# Design review: a minibinder for a cyanovirin-N homolog

The target is the cyanovirin-N homolog from Tuber borchii.

Target sequence: MSYADSSRNAVLTNGGRTLRAECRNADGNWVTSELDLDTCIGNPNGFLGWGMQNFSHSSEDIKLEEGGRKLTCRPKTVDGGFRERQGIDLNRIQNVNGRLVFQ

Starting binder sequence: MSEREAYRLGLEALRRIRRALRRHGWRALSLKAYFRGGKVVIKVKMARVRNGESMELIVSVLPTPRARAEIEEFYNHIVSQIKQ

Predicted complex (target, then binder):
Amino acid sequence: MSYADSSRNAVLTNGGRTLRAECRNADGNWVTSELDLDTCIGNPNGFLGWGMQNFSHSSEDIKLEEGGRKLTCRPKTVDGGFRERQGIDLNRIQNVNGRLVFQ
Amino acid sequence: MSEREAYRLGLEALRRIRRALRRHGWRALSLKAYFRGGKVVIKVKMARVRNGESMELIVSVLPTPRARAEIEEFYNHIVSQIKQ
């Protein structure tokens, strides 16, 4: 289950660190909500992971793909290089009554 | 280290990943290792059995003396993610 199942017009803002979408709330109304992905996604040595922080501080070319269901970027390694484009499904982000939340 | 040797390490890592996934209530949706651009690419798509939560992670490894360590780091990262 993903926020994308009940949300529309998903985009990335703030250089890719913020997810913004119109989320349907319990009343059936569309509410704009934002989630700072740096609070829940990290970049340990060029891998994207949940339950970590600040992935955008060391990632380039951050994109939203597959209708908002997938985040991709070129994450930096501890040695200063970049890995091939990595992806993580955004299925740990839910729409809870019009608000984007990490699990 | 040769490309063939690095690829073999990738395949071994995929076998270990499949076992770790099963042990922690995940299933493999796709486990692949292949060559691209002089690198071994290892791609893991997986889903938690209980709720369908899914994840896709990728690593590219040059066939250098560090390849084994990089593949091991990738394995450890996968294990850390599935244990959450």

Every structure and binding effect described here is inferred by computation, and none has been measured.

## The middle of strand 3 and nearby helix 2

The first mutant changes the binder's L to S at position 57 and I to H at position 58, and predicted binding goes up. Position 57 only grazes the target with either side chain. Binder I58 contributes a backbone hydrogen bond to target Q86. H58 keeps that bond and also lays its ring against target E84 and Q86. The added packing may outweigh a lost salt bridge between binder E53 and target R92, although neither substitution can be credited separately. Both carry forward, making this mutant the incumbent, the best design so far.

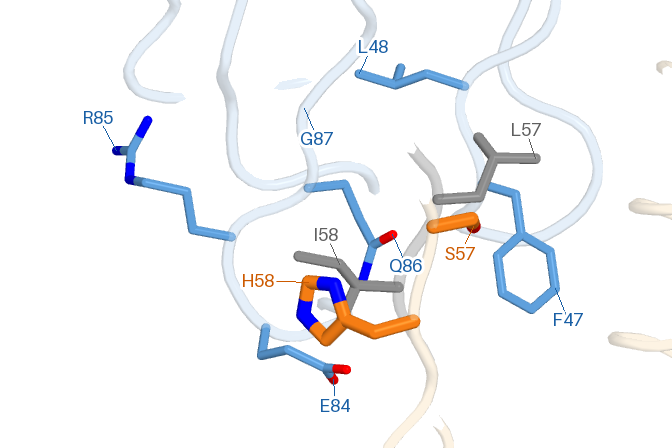
L to S at position 57 and I to H at position 58, with old side chains gray, new ones orange, and target residues, including F47, E84 and Q86, blue. These views use one predicted model apiece and draw its polar contacts as dashes; the text goes by what most predictions agree on, which may be fewer bonds.

H to T at position 58 with V to T at position 59: a far worse binder in prediction. Binder T58 keeps the backbone bond to target Q86 but lacks the histidine's packing. Binder T59 rests on target F47 as valine does, with a hydroxyl replacing one methyl group. Reduced packing and a polar group beside an aromatic ring are both plausible costs, and the pair does not separate them. The incumbent stays.

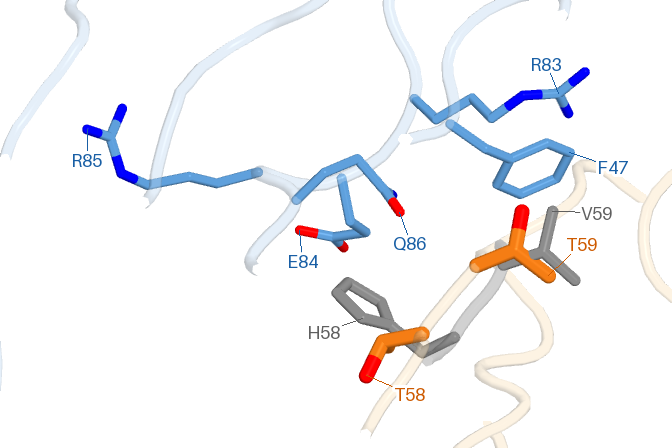
H to T at position 58 and V to T at position 59, beside target F47, E84 and Q86.

Under V to N at position 59 and F to Y at position 74, the binder's predicted affinity moves upward. Position 59 leaves target F47 for Q86, where the asparagine both packs and forms a hydrogen bond. On helix 2, binder Y74 covers target F47 as the phenylalanine does.

The binder also shifts on the target, and its K39 gains a salt bridge with target E84. A reasonable reading is that the new arrangement matches amide with amide while keeping ring against ring, though the credit belongs to the pair. Both substitutions enter the incumbent.

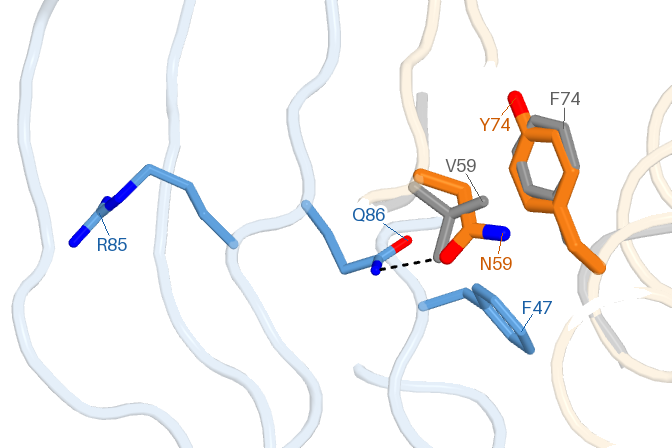
V to N at position 59 and F to Y at position 74 near target F47, R85 and Q86, with the old binder overlaid on the new pose.

Taken together, S to L at position 57 and H to T at position 58 appear to disfavor modelled binding strongly. Binder L57 settles against target I88, which serine merely brushes. In the incumbent's shifted pose, H58 hydrogen-bonds to target K70, packs against Q86 and G87, and pairs backbones with G87. T58 here makes only glancing contact with these residues, and binder E56 loses its salt bridge to target K70. The strand seems to be less well seated despite the added hydrophobic contact. The mutant is dropped.

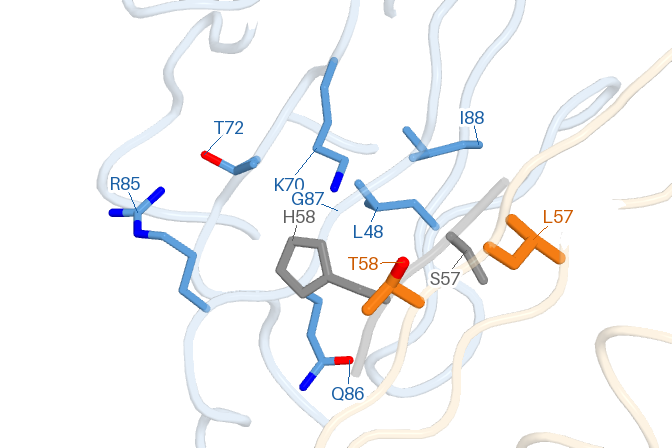
S to L at position 57 and H to T at position 58, with target K70, Q86, G87 and I88.

Combining H to Q at position 58 with E to F at position 73 is predicted to render the binder far less potent at binding the target. Binder Q58 gives up the histidine's bonds to target K70 and G87, engaging E84 and Q86 as the pose shifts. Binder F73 spreads across target P44, N45 and F47, but cannot replace the glutamate's salt bridge to target R83. Losing these polar anchors may cost more than the ring recovers. Neither substitution is kept.

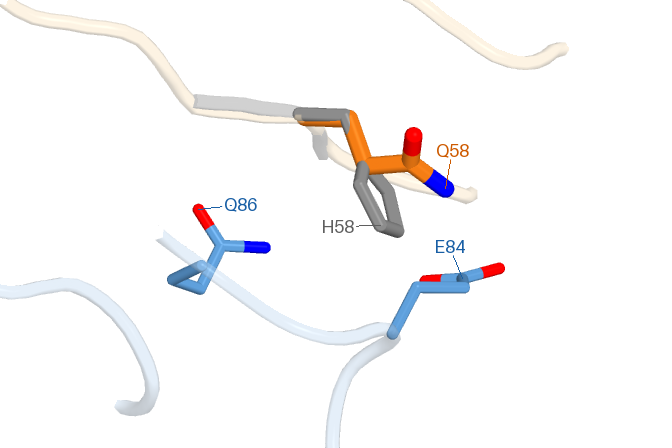
H to Q at position 58 near target E84 and Q86, with the old binder overlaid on the new pose.

## Individual side chains along strand 3

Were the binder to take on S to L at position 57 alone, the expected result would be essentially no change in binding. Leucine again turns a light touch on target I88 into packing, and binder M55 gains contact with target W50. The extra contact brings no clear benefit, so the incumbent keeps serine. Leucine alone therefore does not account for the large loss seen when it accompanies T58.

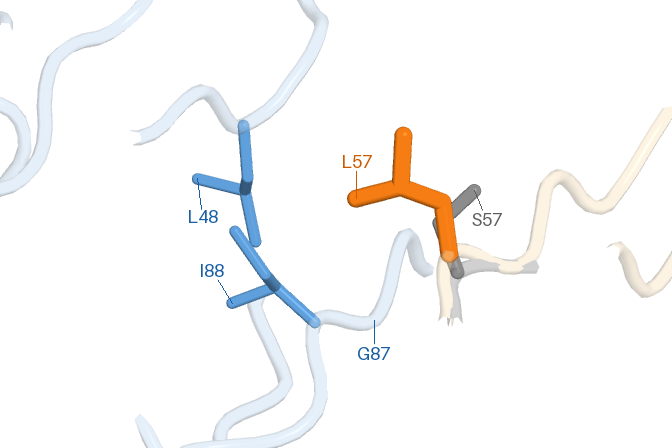
S to L at position 57, with target L48, G87 and I88.

Note on S to H at position 54: computed binding goes down. Binder S54 hydrogen-bonds to target N91 through both its backbone and its side chain, whereas H54 retains only the backbone bond. The short hydroxyl probably meets the target's amide at a distance and angle that the larger ring cannot match. Serine stays.

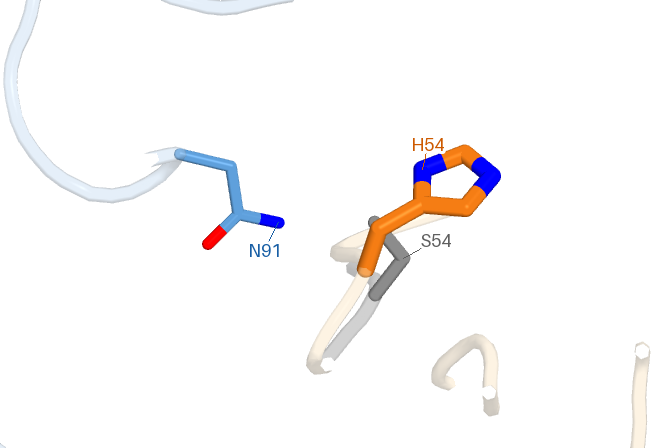
S to H at position 54, beside target N91.

S to I at position 60: a much worse predicted binder. Binder S60 lies against target E84 and R85, and both its backbone and its hydroxyl hydrogen-bond to the R85 backbone. Isoleucine keeps only the packing against E84. It has no hydroxyl, and its branched bulk may also hold the two main chains apart. The incumbent is unchanged.

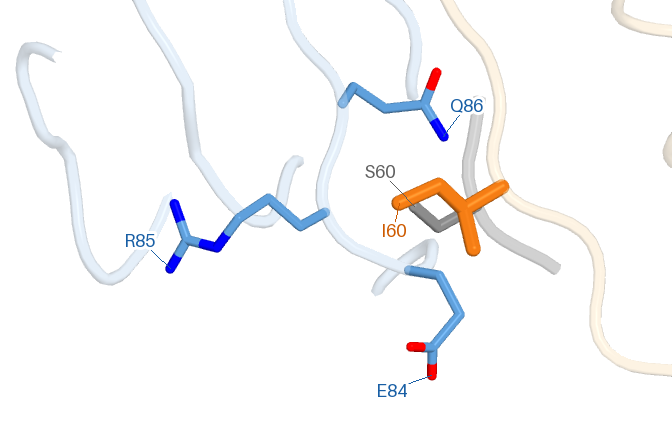
S to I at position 60, with target E84, R85 and Q86.

Under H to T at position 58 alone, modelled affinity moves slightly upward. Threonine preserves the hydrogen bond to target K70, along with the backbone pairing and packing at target G87, and gives up packing against Q86. The contacts do not explain the small gain, though threonine's preference for strands may contribute. T58 joins the incumbent.

Context matters here: L57 is neutral and T58 mildly favorable, yet together on the same background they are predicted to bind far more weakly.

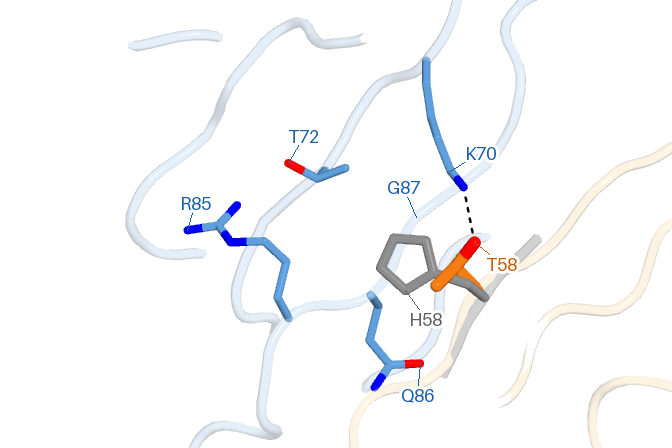
H to T at position 58, with target K70, Q86 and G87.

## The helices and their neighboring strands

Taken on its own, Y to F at position 74 appears to disfavor predicted binding heavily. Either ring lies against target F47, and the tyrosine hydroxyl shows no hydrogen bond to the target, so the local contacts leave the loss unexplained. Farther away, binder E56 loses its backbone pairing and packing with target D89, which suggests that tyrosine helps maintain the overall seating. The incumbent retains Y74.

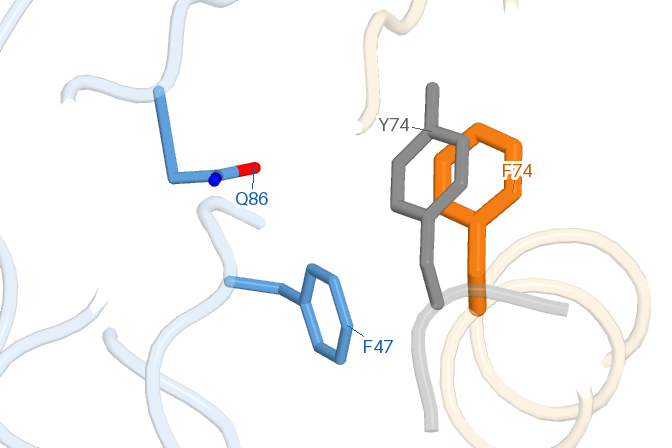
Y to F at position 74, with target F47 and Q86.

Pairing A to L at position 33 with S to L at position 57 renders the binder much less potent at binding the target, as modelled. Position 33, on strand 1, has no stable target contact before or after, and position 57 only skims the surface. Nevertheless the pose shifts, and the salt bridge from binder K39 to target E84 disappears. The mutant recreates the unfavorable combination of L57 and T58, so L33 cannot be blamed on this evidence. Both substitutions are discarded.

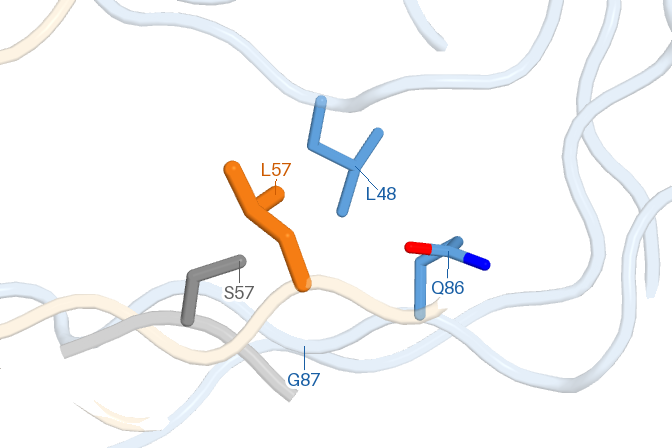
S to L at position 57, with target L48, Q86 and G87.

Were the binder to adopt L to I at position 9, predicted binding would stay about the same. This helix 1 position makes no lasting contact with the target in either form, consistent with a conservative swap away from the interface. The incumbent keeps leucine.

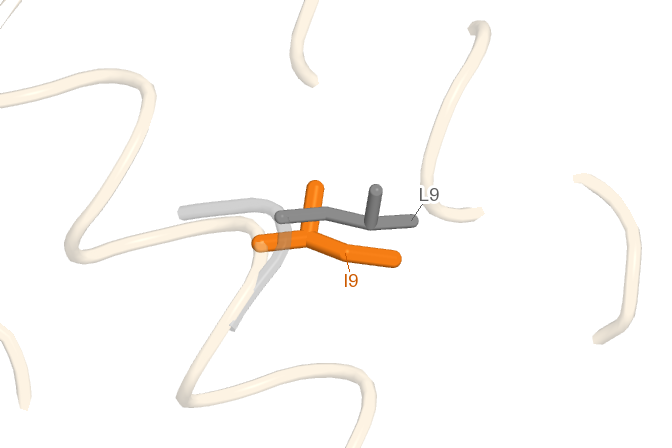
L to I at position 9, with no target residue near enough to draw.

Note on E to A at position 73: expected binding goes down. Alanine still touches target F47, but the glutamate's salt bridge to target R83 is gone. With no other contact change apparent, that charge pair is the likely reason. Its loss may also contribute to the earlier result with F73. Binder E73 stays.

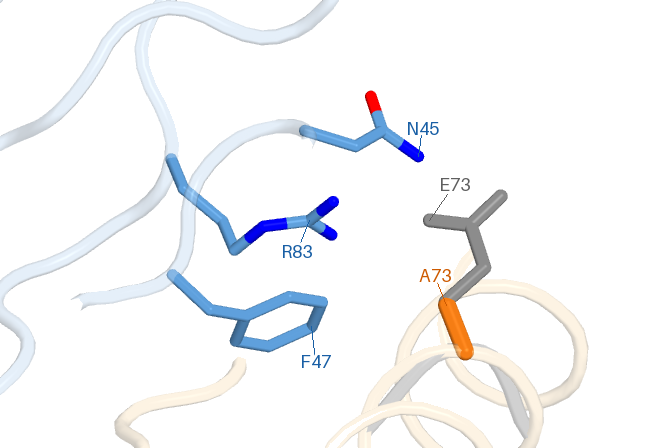
E to A at position 73, with target N45, F47 and R83.

S to L at position 57 with Y to F at position 74: a far worse binder by computation. Position 57 trades a faint contact with target G87 for one with L48, while binder F74 remains against target F47. The pose shifts, and binder E56 loses its salt bridge to target K70. The result agrees with the earlier penalties for F74 and for L57 beside T58, though their shares are unknown. The incumbent stands.

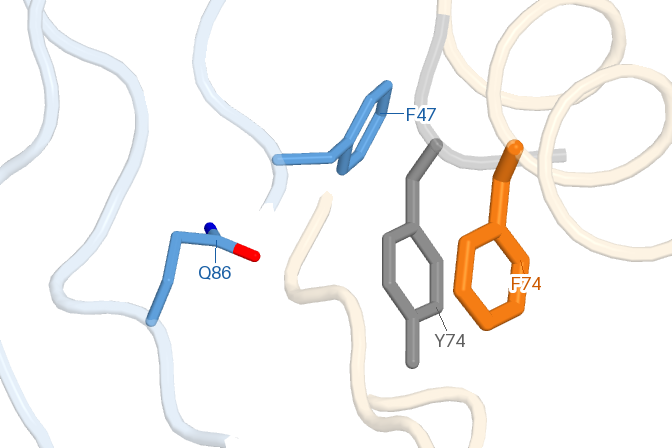
Y to F at position 74 in the double mutant, with target F47 and Q86.

## The whole interface

The best design carries L to S at position 57, I to T at position 58, V to N at position 59 and F to Y at position 74. It is predicted to bind far better than the starting design, and its interface is modelled with confidence.

Final binder sequence: MSEREAYRLGLEALRRIRRALRRHGWRALSLKAYFRGGKVVIKVKMARVRNGESMESTNSVLPTPRARAEIEEYYNHIVSQIKQ

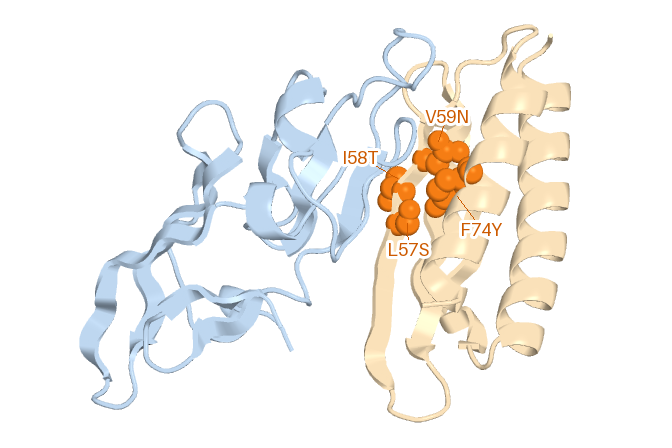
The final complex, with the target pale blue, the binder pale orange, and side chains that differ from the start as orange spheres.

The predictions favor a binder strand that pairs its backbone with target R85, G87 and D89 and carries compact polar side chains. On the binder, that means serine at 54 for target N91, threonine or histidine at 58 for target K70, and serine at 60 for the target R85 backbone. Binder N59 meets target Q86, although its contribution is never isolated.

Beside this strand, the favored design covers target F47 with binder E73, Y74 and H77, with tyrosine strongly preferred to phenylalanine at 74. Salt bridges link binder E73 to target R83, binder E56 to target K70, and binder K39 to target E84. Only the first is probed directly, and it supports keeping an acidic side chain at 73.

The predictions argue against bulky replacements at binder positions 54 and 60, and against leucine at 57 when 58 is threonine. Extra hydrophobic contact alone earns little in these models, which favor preserving the strand's hydrogen bonds and the charge pairs around it.